The target is 3-dehydro-L-gulonate 2-dehydrogenase from Gammaproteobacteria, possibly just one domain of it. Its site is a largely helical surface with a short strand and neighbouring loops, faced by a 70-residue minibinder built of strands.

Target sequence: MMDRAIELAADHGIGLVALRNANHWMCGGSYGWQAAEKGYIGICWTNSIAVMPPWGAKECRIGTNPLIVAIPSTPITMVDRANVMSMSMFSYGMLEVNRLAGRQLPVDGGFDDEGNLTKEPGVIEKNRRILPMGYWKGSGMSIVLDMIATLLSDGASVAEVTEDNSDEYGISQIFIAIEVDKLIDGPTRDAKLQRIMDYVTSAERADENQAIRLPGHEFTTLLAENRRNGITVDDSVWAKIQAL

Starting binder: VRLPVLEASEEAGDGYTFTALVSIENENSPEGAKLLLTFYYPYGEDTTYIIVDKFDKDGKLLDEYLIEVN

Predicted starting complex, target first:
């Protein structure tokens, strides 16, 4: 579907494709990456089953509705559905990883059964009271993304998918590609992007040991390395794995 | 050893993950087993974690382990 949005963008400067009755995301970030590699701005999102309480509620009635935005910078700048652009503060996957590691979350990730904010991933996993990012702001974004996807696709909303589908079939998705080179040339684009990145990363750090991070830069670099060379596993760790 | 990447994801608030699939056969798994390895790299830390989901030959989840790598 992003391929079709890119074709439209090549012809018209912008392409938008809405998809109904879609299967779950196999690799949601790959669509954003696909557009950015070809020099397009890539924007996509999906609705989901209800897995997050709207702001002010105890009961899950909205999706995390991941939004992906990819920019054709070097390295590619991308906010992914994971923790940055999911409408929840953390993914349930990240709750699981931190619980198994015996760690608290670095910031509050949801509410306990008493309605207090908590950093305990296991408590949130059990009660499903995961925190919307930005509190009411992420809750509002989740709702609007569901509305846009549903209206433009004439497909199922979060409510309809949740009521009718245990396997998250029949979801609604949006894919947008924008051809930057119709507006400015490549050298001008690259210069503008570099100036933005430099301005942001040159800010005085609150913690000298915590670099100011740009979305996706470390991840995309490591992805290229690991796809080329494989994931390195030390011999002692490998021996433990093989003994299981 | 170097393992082919199966899937990769960024949890930008916490870190990132890579997955790999491995087959084993040993005294604990005499008919063989498949392990789904999730390599978790938390931002700002030197420790990495490997979450291991162990499946039998029929794809049934048997156990889950955590390995810390310093």
């Amino acid at each position: 579907m992003m391929d079709r949005a890119i074709e439209l963008a090549a012809d018209h400067g912008i392409g938008l494709v809405a998809l109904r009755n879609a299967n779950h995301w196999m690799c949601g970030g790959s669509y954003g990456w696909q557009a950015a590699e070809k020099g397009y701005i890539g924007i996509c999102w999906t609705n989901s089953i209800a897995v997050m309480p709207p702001w002010g509620a105890k009961e899950c009635r909205i999706g995390t509705n991941p939004l992906i935005v990819a920019i054709p910078s070097t390295p590619i700048t991308m906010v992914d559905r994971a923790n940055v652009m999911s409408m929840s503060m953390f993914s349930y996957g990240m709750l699981e990883v931190n619980r198994l590691a015996g760690r608290q979350l670095p910031v509050d990730g949801g509410f306990d059964d008493e309605g207090n904010l908590t950093k305990e991933p296991g408590v949130i996993e059990k009660n499903r009271r995961i925190l919307p990012m930005g509190y009411w702001k992420g809750s509002g974004m989740s709702i609007v993304l569901d509305m846009i996807a549903t209206l433009l696709s004439d497909g199922a909303s979060v409510a309809e998918v949740t009521e009718d589908n245990s396997d998250e079939y029949g979801i609604s998705q949006i894919f947008i590609a924008i051809e930057v080179d119709k507006l400015i040339d490549g050298p001008t684009r690259d210069a503008k992007l570099q100036r933005i990145m430099d301005y942001v990363t040159s800010a005085e750090r609150a913690d000298e040991n915590q670099a100011i991070r740009l979305p996706g830069h470390e991840f995309t670099t490591l992805l290229a390395e690991n796809r080329r060379n494989g994931i390195t596993v030390d011999d002692s760790v490998w021996a433990k794995i093989q003994a299981l | 050893v170097r393992l082919p990447v199966l899937e990769a994801s960024e949890e930008a608030g916490d870190g990132y993950t890579f997955t790999a699939l491995v087959s084993i056969e040993n005294e604990n798994s005499p008919e063989g087993a498949k392990l789904l390895l999730t390599f978790y790299y938390p931002y700002g830390e030197d420790t990495t974690y490997i979450i291991v989901d162990k499946f039998d030959k029929d794809g049934k989840l048997l156990d889950e382990y955590l390995i810390e790598v310093n």

Every structure and binding effect here is a computer prediction, not a measurement. Edits are always in the binder, and each mutant is compared with the working design, the best so far.

Do Glu7Asp and Glu45Asp help or hurt predicted binding?

Result: They help, and both enter the working design. On strand 2, Asp7 grazes target Met26 and Cys27, where glutamate had no steady partner. Loop residue 45 keeps its salt bridge to target Arg103. These small differences hardly explain the gain.

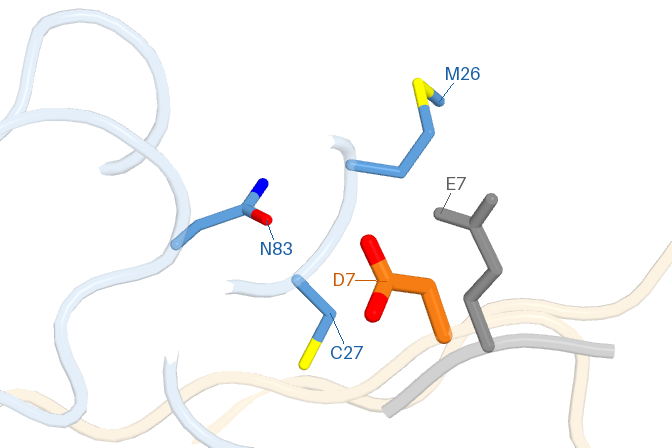
Glu7Asp near Met26, Cys27 and Asn83, with the old side chain gray, the new orange and target residues blue. Here and below, any dashes link polar atoms that lie close in one sampled model; some don't hold up in repeat predictions, and the text doesn't count them.

Could Glu11Ile and Tyr40Trp cost the binder some grip?

Result: Yes, the modelled grip loosens, so neither stays. On strand 2, Ile11 gives up glutamate's hydrogen bond to the target's Ser91 backbone and its packing against Met94. On strand 4, Trp40 still meets target Met94 and Val97 but loses Ala101 and the hydrogen bond to Asn98. Both losses of polar contact may matter.

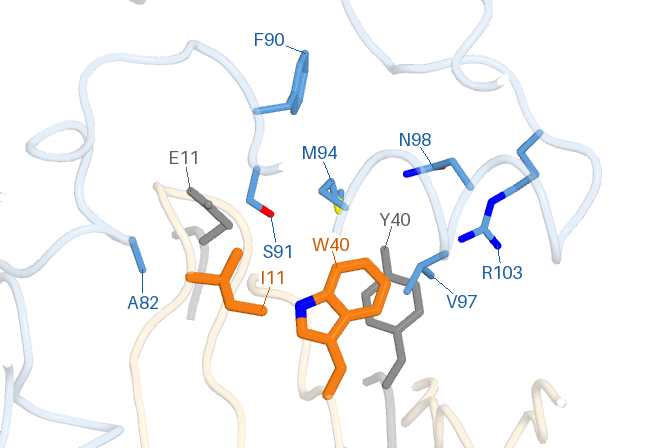
Tyr40Trp and Glu11Ile beside target Ser91, Met94, Val97 and Asn98.

Would skipping Pro42Glu with Ile67Val mean missing a better binder?

Result: No, skip it; predicted binding declines. On strand 4, Glu42 replaces proline's packing against target Arg103 with a salt bridge, while the smaller Val67 retreats from target Lys240 and Ile241. Binder Asp14 and Tyr40 also lose their hydrogen bonds to target Asn98, perhaps outweighing the new charge pair.

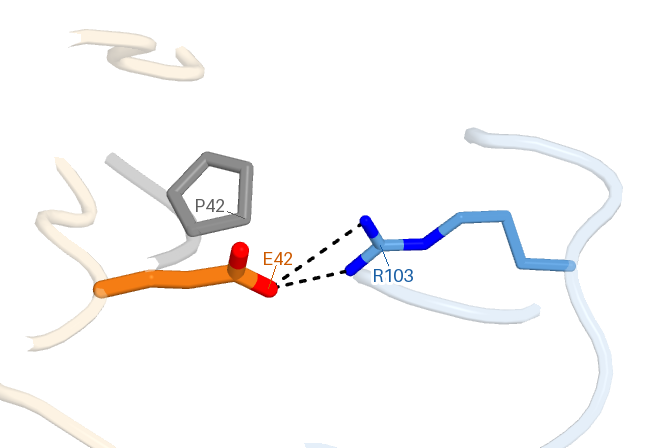
Pro42Glu beside target Arg103.

Do Ser9Phe and Ala12Asp leave binding intact?

Result: Yes, and they are predicted to improve it, so both stay. Serine on strand 2 met only target Asn83; the phenylalanine ring also covers Arg81, Ser91 and Met94. In the following loop, alanine merely brushed target Arg213, whereas Asp12 makes a salt bridge and a backbone hydrogen bond. Broader packing and complementary charge may both contribute.

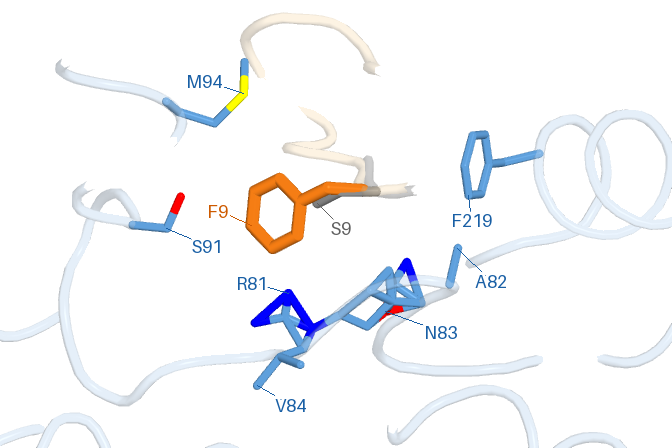
Ser9Phe among target Arg81, Asn83, Ser91 and Met94.

Which way do Phe18Leu and Ile67Ser move predicted binding?

Result: Sharply down, and we discard both. Phe18, on strand 3, spans target Phe219, Leu222, Leu223, Asn226 and Ile231; leucine reaches only the last two. On strand 6, Ser67 loses isoleucine's light touch on the target. Leucine probably underfills this hydrophobic patch, though serine may share the blame.

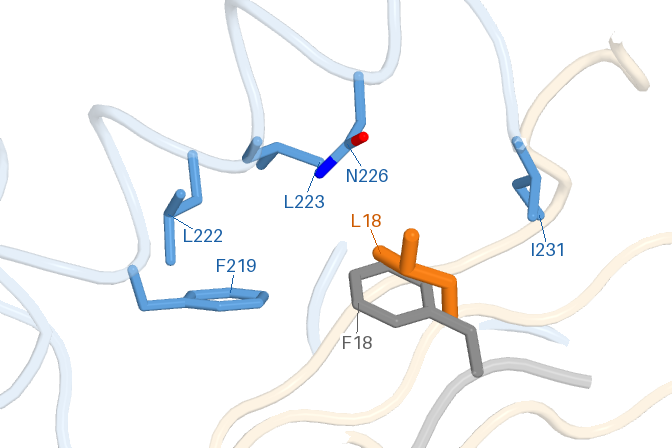
Phe18Leu against target Phe219, Leu222, Leu223, Asn226 and Ile231.

Might Leu35Gln and Ile51Gln weaken the hold?

Result: Yes, the computed hold weakens, and the working design stands. On strand 4, Gln35 loses leucine's contact with target Ile241. On strand 5, Gln51 gains a hydrogen bond to target Glu96 but leaves Val97. Polar amides seem poor substitutes against these greasy side chains.

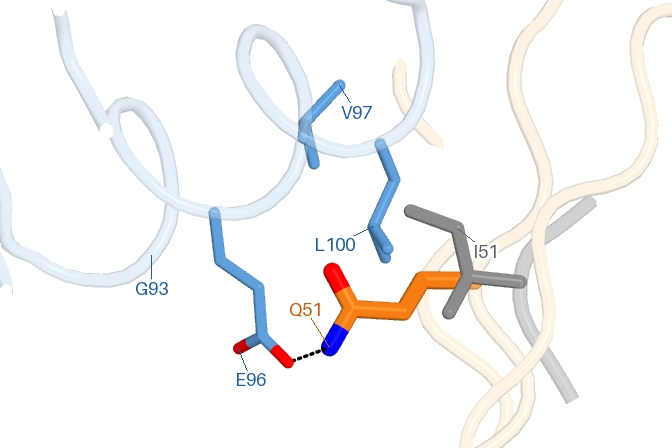
Ile51Gln near target Glu96, Val97 and Leu100.

If we pass over Leu3His with Asn26Trp, do we miss a better binder?

Result: No, pass it over; predicted binding falls steeply. His3 preserves strand 1's backbone pairing with target Ile231 and still meets Val233 and Trp238, though it is more polar than leucine. Loop residue Trp26 loses asparagine's hydrogen bond to the target's Gln242 backbone and finds no replacement. Either could be responsible.

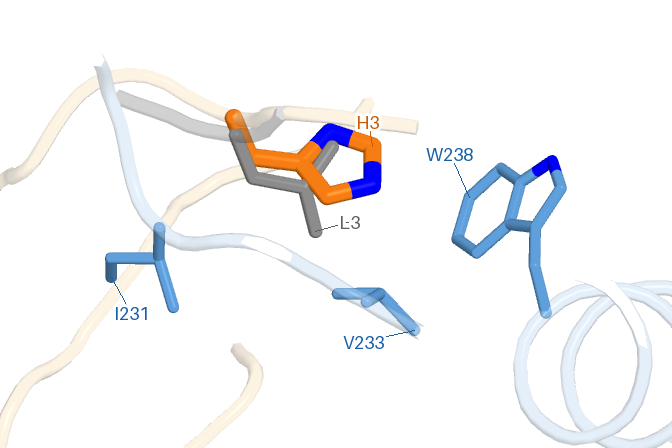
Leu3His against target Ile231, Val233 and Trp238.

Does binding survive Glu11Thr and Tyr40His unharmed?

Result: No, it is badly impaired in the model, so neither is kept. Thr11 leaves target Phe90 and only skims Met94. His40 retains Met94 but loses Val97, Ala101 and the hydrogen bond to Asn98. Since tryptophan also lost that bond, tyrosine's reach and hydroxyl plausibly suit this helix, although position 11 changed both times.

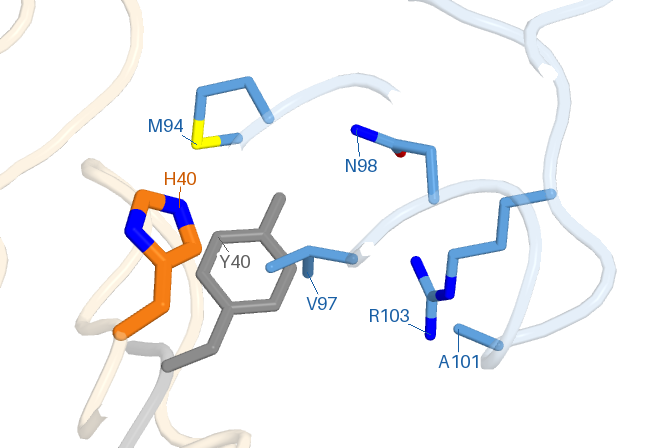
Tyr40His beside target Met94, Val97, Asn98 and Ala101.

Are Asp53Arg and Tyr65Phe a help or a hindrance?

Result: A predicted help, and both join the working design. On strand 5, Asp53 had no steady partner; the long, positive arginine forms a salt bridge with target Glu96. On strand 6, Phe65 rests against target Leu244 as tyrosine did. The bridge is the likelier cause, but it is not tested alone.

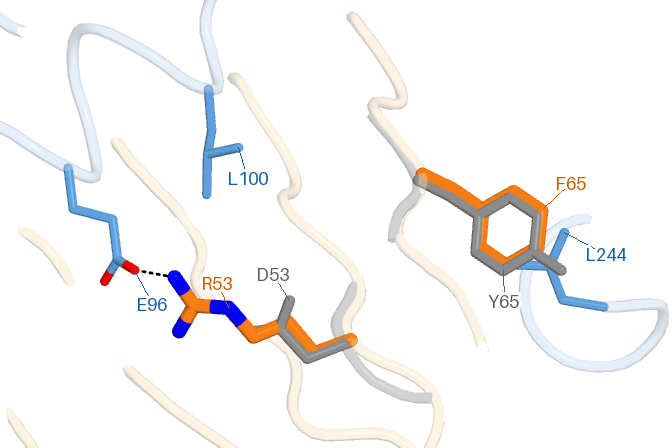
Tyr65Phe and Asp53Arg with target Glu96, Leu100 and Leu244.

Could Asn28Asp and Ile50Arg loosen the grip?

Result: Yes, the expected grip slackens, and we keep neither. Loop residue Asn28 hydrogen-bonds to the target's Ala243 backbone; aspartate does not, perhaps because it lacks the amide donor. Arg50, on strand 5, only brushes target Val237, just as isoleucine did.

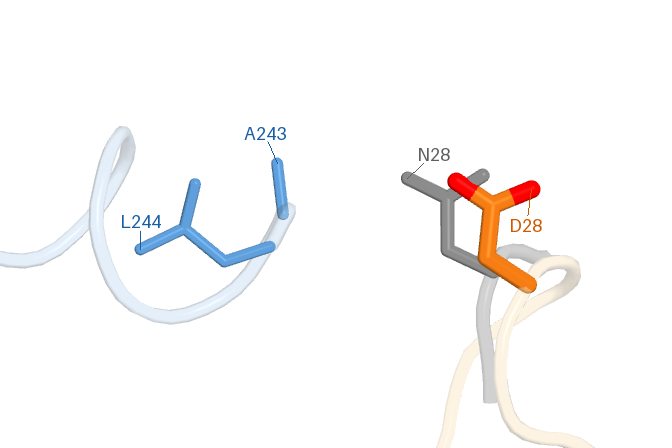
Asn28Asp near target Ala243 and Leu244.

Would dropping Asp14His with Asn28His cost us a better binder?

Result: No, drop it; modelled binding declines. On strand 3, His14 trades target Met94 for Phe90 and loses the hydrogen bond to Asn98. His28 lies against target Ala243 without bonding to its backbone. Ring packing apparently fails to replace these polar links.

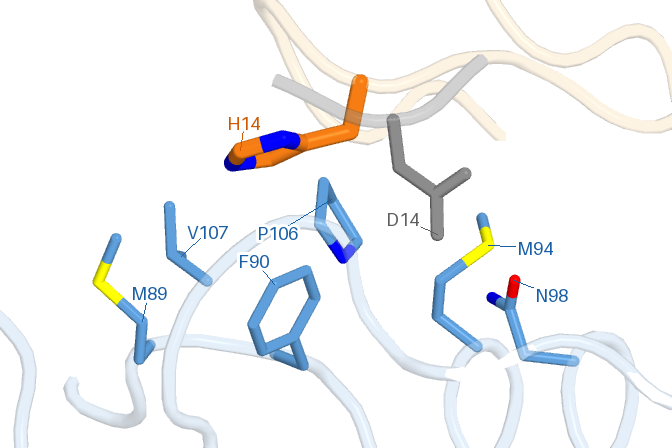
Asp14His among target Phe90, Met94, Asn98 and Pro106.

Is binding preserved with Asp12Asn and Tyr49Phe?

Result: No, it is predicted to suffer, so both are set aside. Neutral Asn12 loses the salt bridge and backbone hydrogen bond to target Arg213. On strand 5, Phe49 still lies against target Ala101 and Arg103 but has no hydroxyl to bond with the latter. Both edits deprive an arginine of a polar partner, a plausible cost.

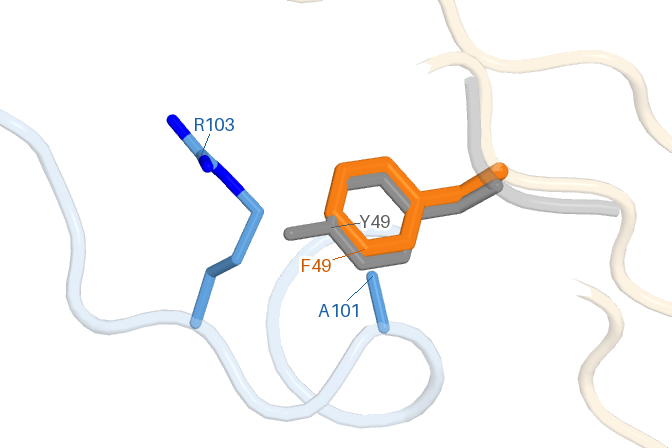
Tyr49Phe beside target Ala101 and Arg103.

Do Phe18Met and Leu66Ala hurt or help?

Result: Neither; predicted binding is about the same, and the working design stands. Met18 loses target Phe219 but, unlike leucine, keeps Leu222 and Leu223, suggesting that covering those leucines matters more than aromaticity. On strand 6, Ala66 reduces packing against target Ala101 to a graze.

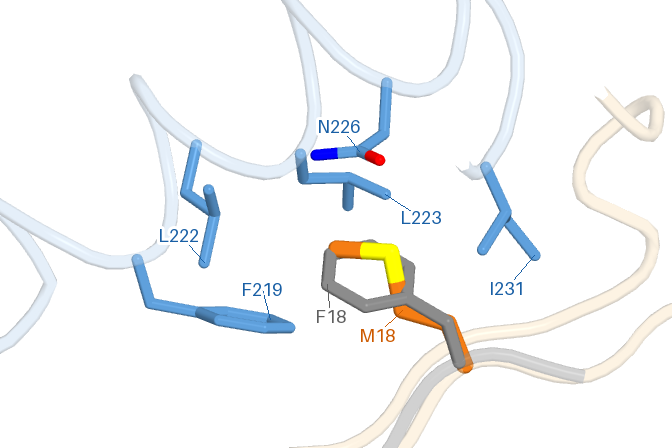
Phe18Met against target Phe219, Leu222, Leu223, Asn226 and Ile231.

Might Phe9Asp and Gly44Phe cost some hold on the target?

Result: Yes, a great deal in the prediction, and both are discarded. Asp9 forms a salt bridge with target Arg81 but abandons the ring's packing against Val84 and Met94. Phe44 newly reaches target Phe90, though replacing a flexible glycine may strain its loop. The new contacts evidently do not compensate.

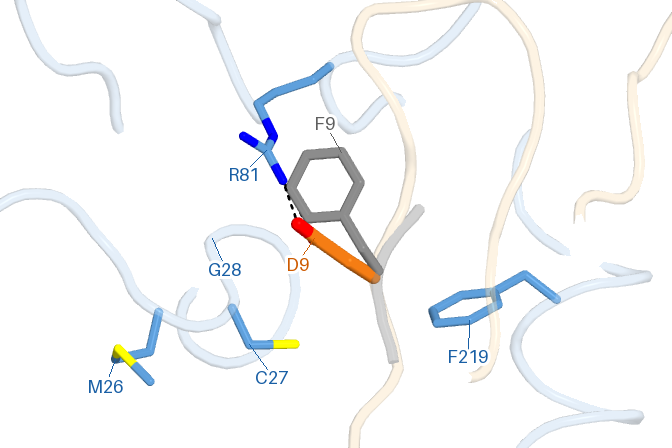
Phe9Asp near target Arg81 and Phe219, with the old binder laid onto the new pose.

Would leaving out Asp14Glu with Phe65Leu mean missing an improvement?

Result: No, leave it out; computed binding declines. Glu14 keeps aspartate's contacts, including the hydrogen bond to target Asn98, and adds Phe90. Leu65 still meets target Leu244. These contacts do not explain the decline, though nearby binder Asp12 loses its backbone hydrogen bond to target Arg213.

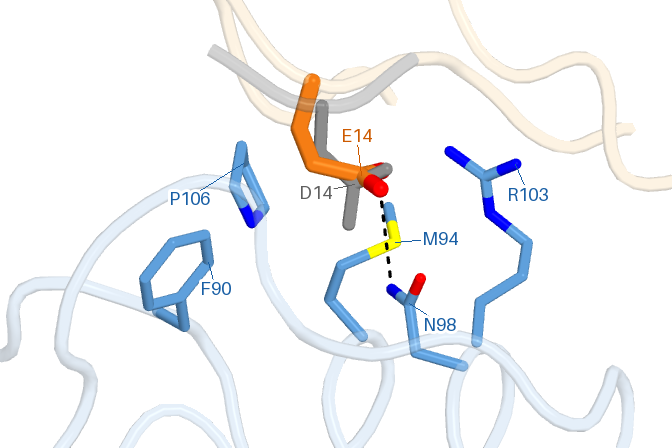
Asp14Glu among target Phe90, Met94, Asn98 and Pro106.

Do Glu11Tyr and Asn28Val leave binding intact?

Result: No, they impair predicted binding, and neither stays. Tyr11 keeps target Met94 but exchanges Phe90 for Gly93. Val28 has no polar side chain to bond with the target's Ala243 backbone. Every replacement of Asn28 loses that bond, suggesting it matters, though each comes with another edit.

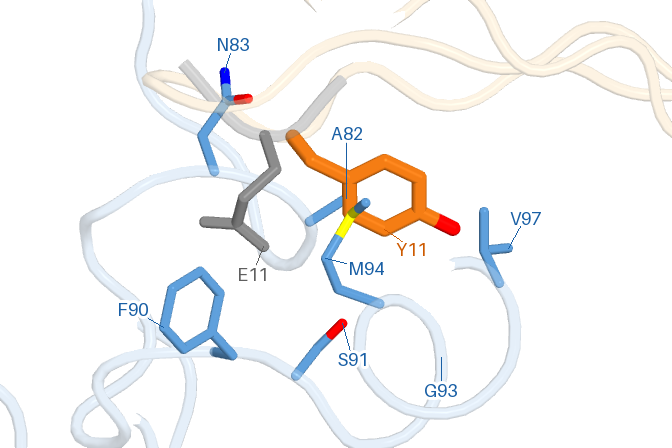
Glu11Tyr among target Phe90, Gly93 and Met94.

The best design overall carries Glu7Asp, Ser9Phe, Ala12Asp, Glu45Asp, Asp53Arg and Tyr65Phe. It is predicted to bind far better than the start, with a confidently modelled interface.

Final binder: VRLPVLDAFEEDGDGYTFTALVSIENENSPEGAKLLLTFYYPYGDDTTYIIVRKFDKDGKLLDEFLIEVN

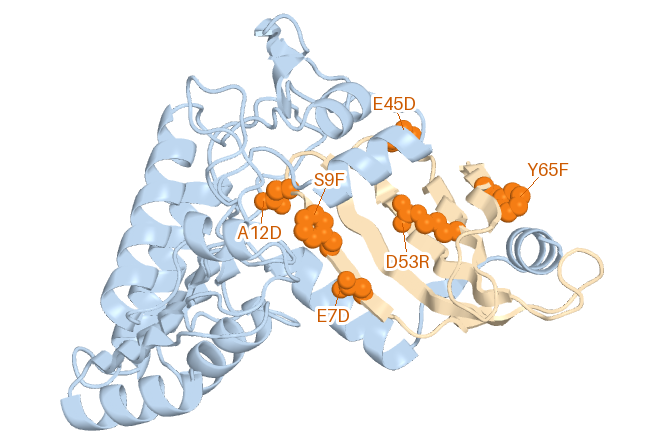
The final complex, with the target pale blue, the binder pale orange and side chains that differ from the start as orange spheres.

So what does this target want? With edits always paired, individual preferences remain inferences. The predictions favor a hydrophobic contact surface: binder Val1 and Leu3 pairing with the target's strand, phenylalanine or methionine at 18 covering target Leu222 and Leu223, Phe9 against target Met94, Leu35 against target Ile241, and Ile51 against target Val97.

Around it, they favor matched charges: binder Asp12, Asp45 and Arg53 facing target Arg213, Arg103 and Glu96, respectively. They also favor keeping the binder's Glu11, its Asp14 and Tyr40 bonded to target Asn98, its Tyr49 bonded to target Arg103, and its Asn26 and Asn28 bonded to the target's C-terminal backbone. They argue against shortening the reach of position 18, stripping away those hydrogen bonds, or trading hydrophobic packing for a new polar contact.